Biochemist: The target is an SGNH hydrolase domain-containing protein from the Enterobacter cloacae complex, possibly just one domain, and the design is a 64-residue minibinder.

Target: MITVNQEKLDIVAAMKPQRVVITWMMTGVNSIQIPQEAVAGILDTINLIKRVSPESKIIVIGPVPQWKQNLVAVMLKYWDEFHTYPPKYMDFELDKSMFTWDEALKSGLEPHGVKYISALNEMCNEQGCITRVGDGVKDLSAADWGHLTPASSAYLVDKIKGQLLN

Starting design: MSKKYDVVILGGGYDYALVNEEAFNKFSKKEKKLVLKYRKKAKKIGSQLAIAIAKMIKKEAEKE

Predicted complex (target, then binder):
């Protein structure tokens, strides 16, 4: 469930921070089956935050790319099938449902005074989603099927820094 | 570090709180304990994205 618990709400109430940033976890680790449930849970969280810290700017970062299996395995499967190094951006074994979630979250949350930041907008293009931000194994975009590596996390944050700080 | 960079990051199972030292020192005893509890928990289990956001905001605050 995405709705914030009382302990976390108590921290927001005590700090009254300038910003509260909500990061969306990918659907592969949640029981949520449709985007509307995620929107509803996040809206509940937003309303609770506004009650205890009405001046906090609330920012939601949407889903990051998710792959159908561990990205390392996807890269090796690509090489085995096509006999060439995988392209930097690709849709091979990409879970494209994340784009549906991103669109639903944006449209469901922005009318409620939330700044929505699309991670997919920064990490994907018409060929697909980024697989790496450098040349080493540590520079793969995901450490598994959907959790960003430290390197790709830094990459994404650099791309959205203006949206986070503005 | 300026209060304008105070941030709480809420992600699925991992949360992170960044509070500048001046603001933290003004908290009650109970509030201080709560903040320290969640910082410690977040450092153990924090997502790489949440950690990267916190690092970036801290770096920007240090420029002031």
């Amino acid at each position: 469930m995405i709705t914030v618990n009382q302990e976390k709400l108590d921290i927001v109430a005590a700090m009254k921070p300038q910003r509260v940033v909500i990061t969306w976890m990918m659907t592969g680790v949640n029981s949520i089956q449709i985007p509307q449930e995620a929107v509803a849970g996040i809206l509940d969280t937003i309303n609770l935050i506004k009650r205890v810290s009405p001046e906090s700017k609330i920012i939601v970062i949407g889903p990051v790319p998710q792959w159908k299996q561990n990205l390392v395995a996807v890269m090796l499967k690509y090489w085995d099938e096509f006999h060439t190094y995988p392209p930097k951006y690709m849709d091979f074994e990409l879970d494209k449902s994340m784009f549906t979630w991103d669109e639903a979250l944006k449209s469901g949350l922005e009318p409620h005074g939330v700044k929505y930041i699309s991670a997919l907008n920064e990490m994907c293009n018409e060929q697909g989603c980024i697989t790496r931000v450098g040349d080493g194994v540590k520079d793969l975009s995901a450490a598994d099927w959907g959790h960003l590596t430290p390197a790709s996390s830094a990459y994404l944050v650099d791309k959205i820094k203006g949206q986070l700080l503005n | 570090m300026s209060k304008k960079y105070d941030v709480v990051i809420l992600g699925g199972g991992y949360d992170y709180a960044l509070v500048n030292e001046e603001a933290f020192n003004k908290f009650s005893k109970k509030e201080k304990k709560l903040v320290l509890k969640y910082r410690k928990k977040a450092k153990k289990i924090g997502s790489q994205l949440a950690i990267a956001i916190a690092k970036m905001i801290k770096k920007e605050a240090e420029k002031e």

How does the design sit?

Structural biologist: It has no reliable placement on the target, so its contacts are unknown. Every structure and binding effect we discuss is computed, not measured. Each candidate is compared with the template, the best design so far, and swaps always refer to binder residues.

Biochemist: What about F27H, in a loop, with Q48R, in the third helix?

Structural biologist: Neither original residue has a known partner. Predicted binding is essentially unchanged, and the binder remains unplaced. The template stays.

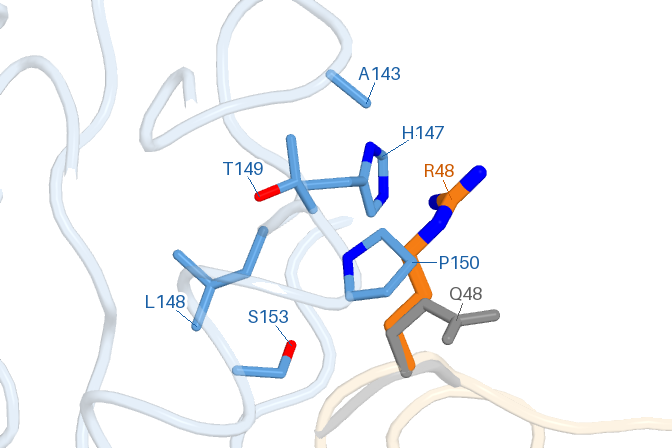
Q48R near target H147, L148, T149 and P150, with the old side chain gray, the new one orange and target residues blue. Throughout, dashed lines are the polar contacts of just the one model drawn; the discussion ignores those that don't recur across predictions.

Biochemist: And L49N with M56F, both in the third helix?

Structural biologist: These lack defined contacts too. The candidate performs about like the template in silico and is dropped. Neither the amide nor the aromatic ring has an identifiable partner.

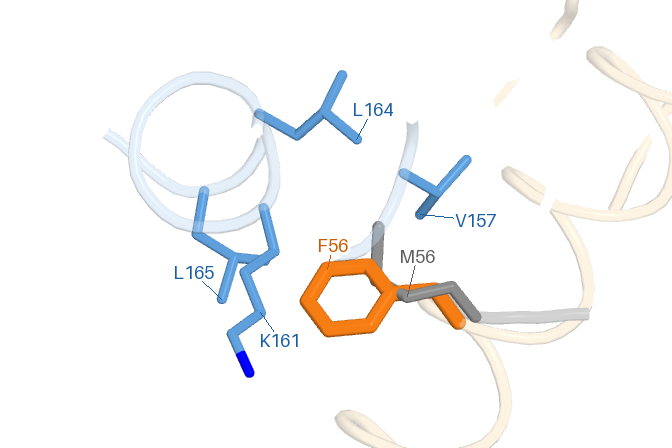
M56F with target V157, K161, L164 and L165.

Biochemist: Suppose that helix takes L49F and K63S.

Structural biologist: That enlarges one unplaced side chain and removes the charge from another. There is no appreciable predicted gain or loss, and still no settled position, so the template stands.

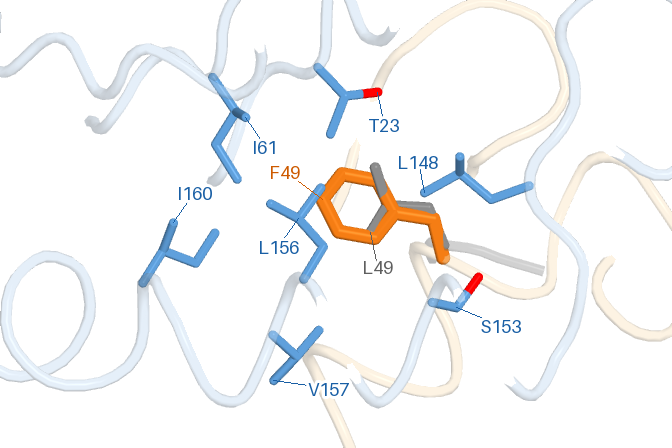
L49F with target L148, S153, L156 and V157.

Biochemist: What do two tyrosines do, Q48Y and I53Y?

Structural biologist: They replace helix residues with no established contacts. The pair underperforms in silico and is discarded. With neither design dependably docked, I can't say why.

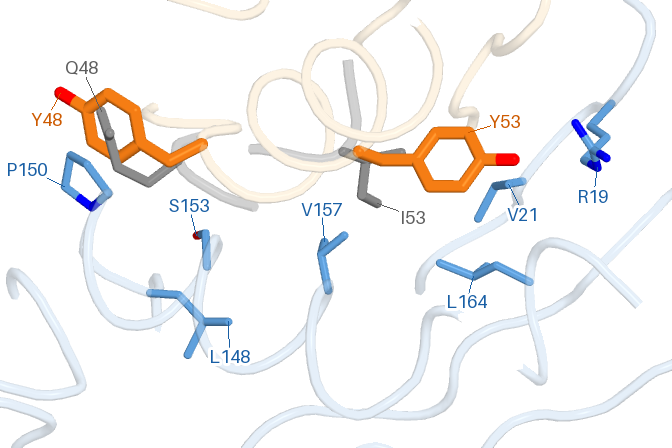
I53Y and Q48Y with target V21, L148, P150, V157 and L164.

Biochemist: How about E60Y alone?

Structural biologist: E60, late in the third helix, has no assignable partner. Expected affinity hardly moves, and the swap isn't kept. Without a defined interface, this says little about what the position needs.

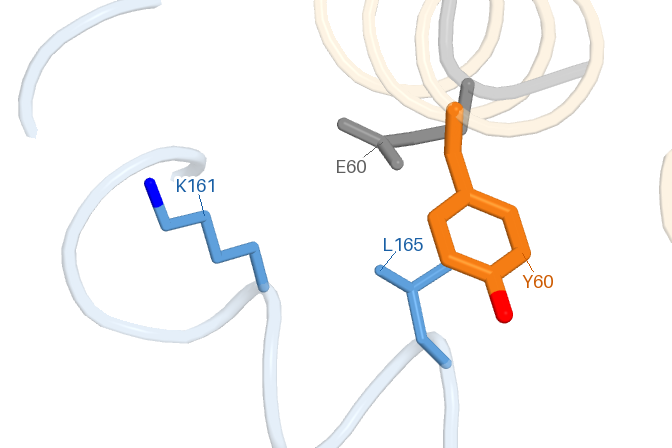
E60Y with target K161 and L165.

Biochemist: Then G12I, in the first strand?

Structural biologist: The glycine has no side chain and no known contact. This swap is predicted to stabilize the complex, and it becomes the template. The binder now has a defined position: I12 rests against target W24, the first strand pairs with the target's R19–T23 strand, and the third helix lies along target S153 to L165. Isoleucine favors strand geometry and adds nonpolar surface, so it plausibly both stiffens and anchors the pairing edge.

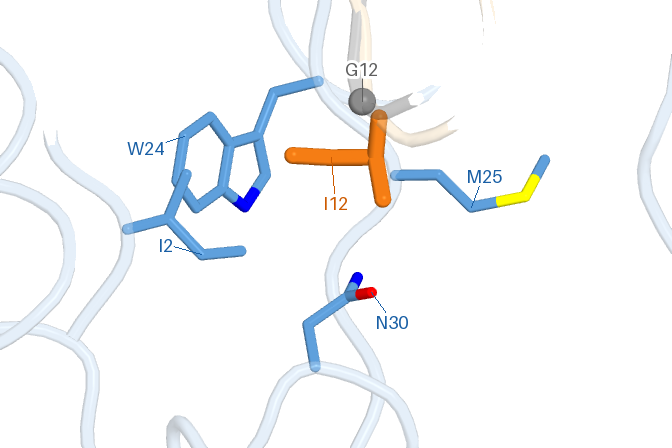
G12I with target I2, W24 and M25.

Biochemist: What happens with the charge reversal K3D?

Structural biologist: K3, in the opening loop, only grazes target Q18. The swap is expected to reduce affinity and is left behind. The placement becomes uncertain again, which so marginal a contact doesn't explain.

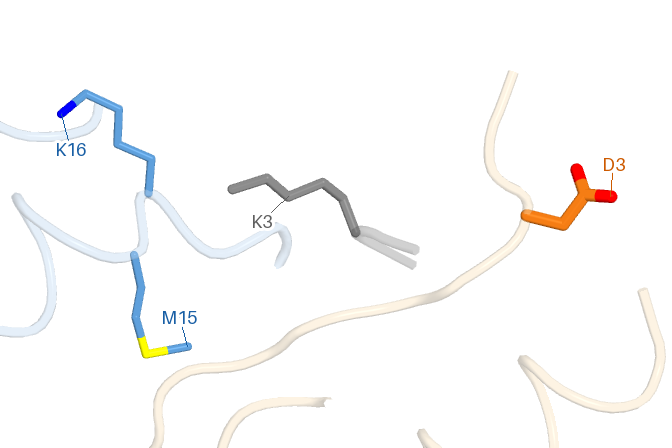
K3D, laid onto the earlier design's pose, with target M15 and K16.

Biochemist: And D6H together with V8E?

Structural biologist: Loop residue D6 touches target P17 and makes a backbone hydrogen bond with Q18. V8, in the first strand, nestles against target V12, M15 and P17, while its backbone pairs with R19 and V21. The result is a predicted loss, so the template stays. No clear docking remains. Burying glutamate in that nonpolar patch is probably costly, though D6H may contribute.

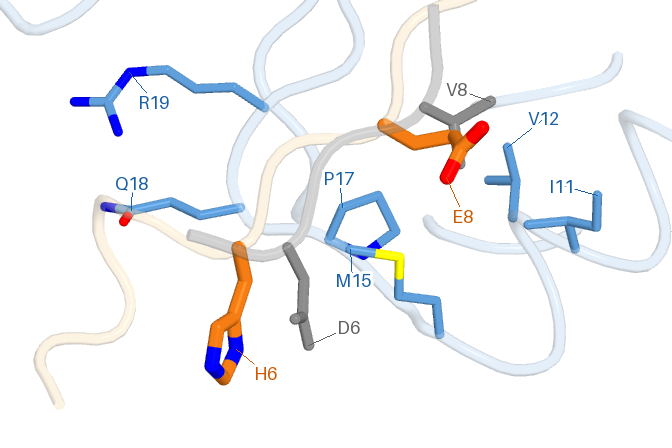
V8E and D6H with target V12, M15, P17, Q18 and R19.

Biochemist: How does I53T fare?

Structural biologist: I53 leans from the third helix onto target L164. Threonine is predicted to weaken binding and isn't adopted. The binder loses its defined position, perhaps because a shorter, more polar side chain covers that leucine poorly.

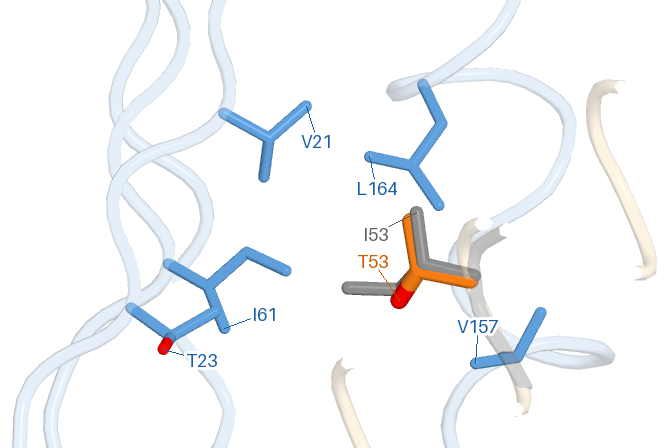
I53T with target V21, V157 and L164.

Biochemist: What about L10I with L49A?

Structural biologist: L10 lies against target K8 and V20, and its backbone hydrogen-bonds to V21 and T23. L49 touches target L156, with a backbone hydrogen bond to S153. This candidate underperforms in silico and is set aside. Its placement is unresolved. Altered branching in the strand or lost bulk in the helix could be responsible.

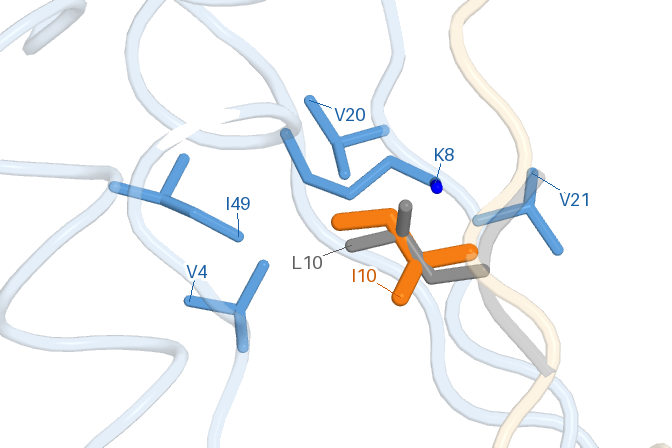
L10I with target V4, K8, V20 and V21.

Biochemist: And L10H with I53G?

Structural biologist: These replace the strand leucine beside target V20 and the helix isoleucine on target L164. The predicted loss is large, and the template is retained. No dependable interface survives. Histidine adds polarity, while glycine removes a side chain and tends to loosen helices, so both contact regions may suffer at once.

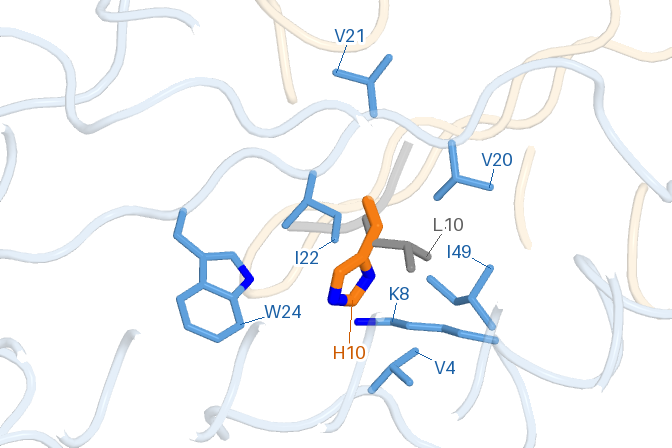
L10H with target K8, V20, V21 and I22.

Biochemist: What does L10E do by itself?

Structural biologist: It replaces that same leucine, between target K8 and V20. It is predicted to destabilize the complex and is rejected. The docking is uncertain, with no salt bridge to the lysine established. Together with the isoleucine and histidine candidates, this suggests the site prefers leucine's shape and nonpolar character.

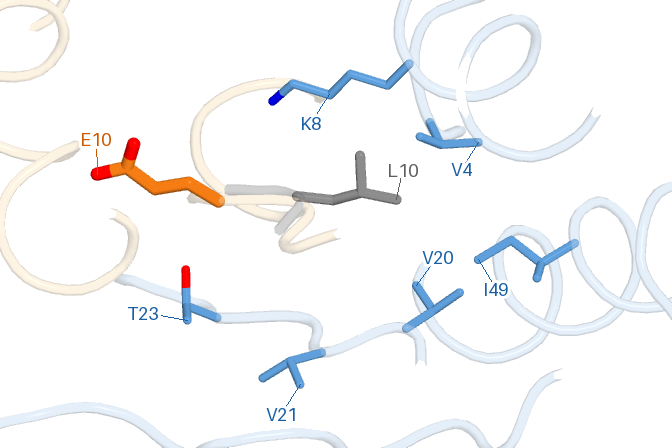
L10E with target K8, V20, V21 and T23.

Biochemist: Take K3R with E60D, which preserve both charges.

Structural biologist: K3 brushes target Q18, while E60 now lies against target K161 and L165 and forms a salt bridge with the lysine. The pair is expected to reduce affinity, so it goes no further. The binder again fails to settle. Aspartate may be too short for those contacts, but position 3 has already proved sensitive alone.

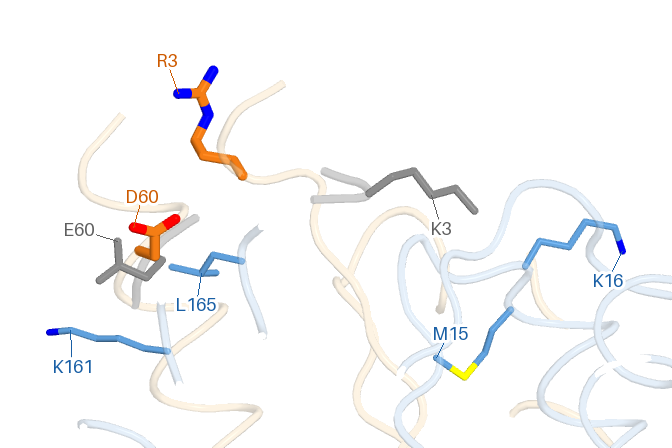
E60D and K3R with target M15, K16, K161 and L165.

Biochemist: And V35I with E60A?

Structural biologist: V35, in the second helix, has no persistent target contact, and E60 holds that salt bridge. Binding is predicted to weaken, and the template stays. The placement is unclear. Losing the charge pair is a reasonable suspect, though V35I isn't excluded. The earlier tolerance of E60Y came before there was a defined interface to disturb.

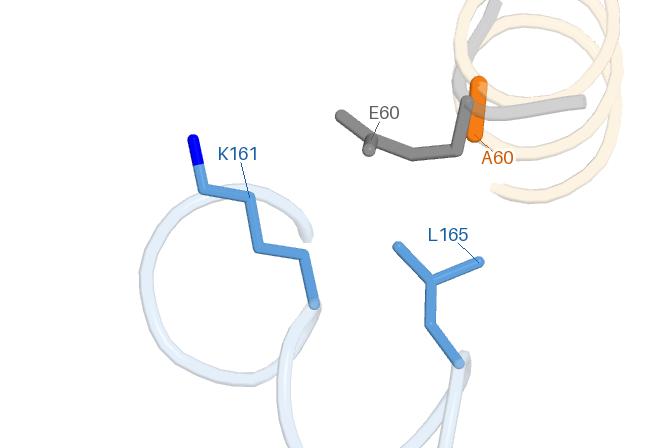
E60A with target K161 and L165.

Biochemist: What about L49V?

Structural biologist: The leucine contacts target L156 and bonds through its backbone to S153. Valine outperforms it in silico and enters the template. It keeps both contacts and adds target L148. Elsewhere, binder Y5, D6 and I12 pick up target L165, M15 and I22 respectively, while binder D15 stops packing against target K8. That spread suggests a small reseating of the binder, more than a purely local effect.

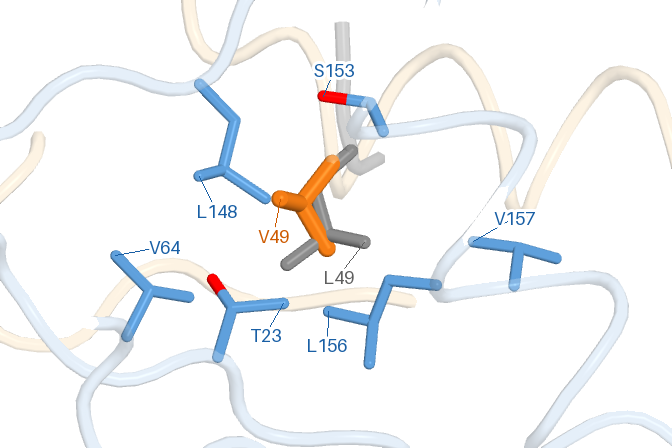
L49V with target L148, S153, L156 and V157.

Biochemist: Now V8L with Q48N?

Structural biologist: V8 occupies the patch formed by target V12, M15 and P17, and Q48 rests on target T149 and P150. Together they are expected to enhance affinity, and both carry forward. L8 keeps the packing and strand pairing and also reaches target I11. N48 keeps its neighbors and adds a hydrogen bond to the backbone of target L148, although binder D6 loses target M15. Fuller nonpolar packing or the better-placed amide could account for the gain.

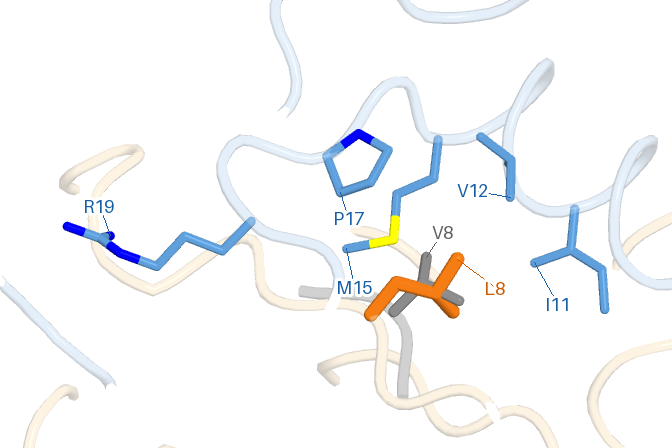
V8L with target I11, V12, M15 and P17.

Biochemist: How about Y14E with I45N?

Structural biologist: Loop residue Y14 touches target M25 and hydrogen-bonds through its backbone to K8. I45, in the second helix, only skims target H147. The pair is predicted to strengthen binding and becomes the template. E14 trades the tyrosine's contacts for a hydrogen bond to H147, which N45 still just skims. Binder K4 gains a backbone hydrogen bond to target Q18, while binder I12 and V35 lose target W24 and I11 respectively. Polar groups may suit the histidine's surroundings, but neither swap is isolated.

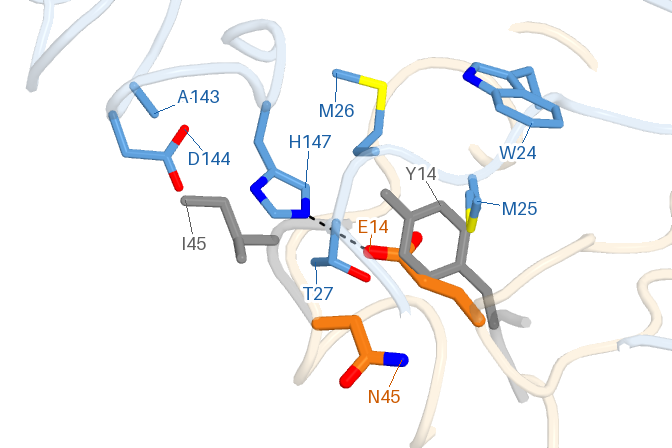
Y14E and I45N with target W24, M25, D144 and H147.

Biochemist: What if position 49 reverts, V49L?

Structural biologist: The valine touches target L148 and L156 and has the backbone bond to S153. Predicted affinity is about level, so valine stays. Leucine retains L156 and S153 but gives up L148. Binder A52 and I53 lose target V157, while binder K4 gains target L165. Valine's earlier advantage therefore seems to depend on the surrounding sequence.

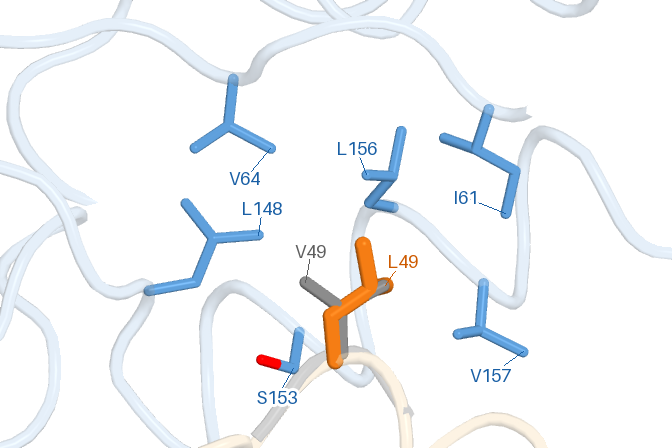
V49L with target L148, S153, L156 and V157.

Biochemist: And K29P, in the second helix?

Structural biologist: K29 has no lasting contact with the target. The candidate roughly matches the template in silico and isn't kept. Proline makes no steady contact either, though binder K4 picks up target L165. The position probably tolerates change because it lies outside the interface.

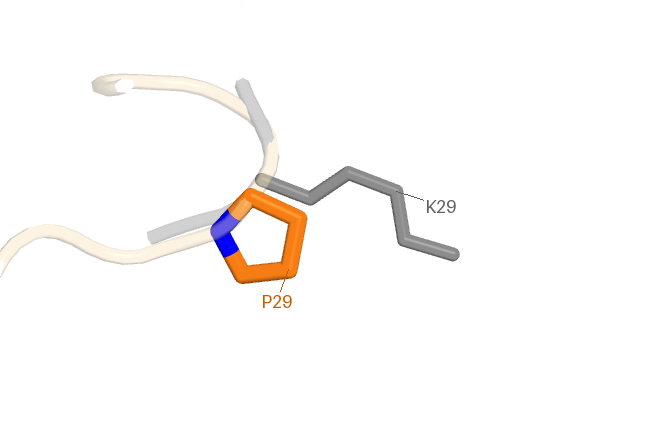
K29P, with no target residue close enough to be drawn.

Biochemist: Which design comes out best overall?

Structural biologist: The one carrying V8L, G12I, Y14E, I45N, Q48N and L49V. It far outperforms the start in silico, and its predicted interface is well defined.

Final design: MSKKYDVLILGIGEDYALVNEEAFNKFSKKEKKLVLKYRKKAKKNGSNVAIAIAKMIKKEAEKE

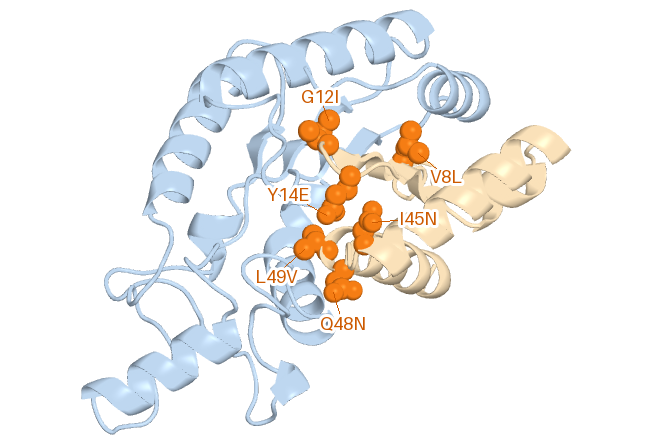
The final complex, with the target pale blue, the binder pale orange and side chains that differ from the start as orange spheres.

Biochemist: So what does this target want from a binder?

Structural biologist: The predictions favor a strand that pairs with target Q18 to T23 and carries nonpolar side chains: L8 against target V12, M15 and P17, L10 against target K8 and V20, and I12 against target I2 and I22. Binder F27 adds cover over target I11, A14 and M15.

They also favor a helix with a nonpolar face: valine or leucine at 49 against target L156, then A52, I53, M56 and I57 along target V157, L164 and L165.

Polar partners line the edges. Binder E60 pairs with target K161, D15 with target K8, and K37 with target E7, while binder E14 and N48 hydrogen-bond to target H147 and the L148 backbone. None of these is isolated by a single swap in a docked design.

The predictions argue against glycine at 12, glutamate at 10, threonine at 53 and, for unclear reasons, aspartate at 3. On the weaker evidence of paired swaps, they also discourage a charge at 8 and shortening E60.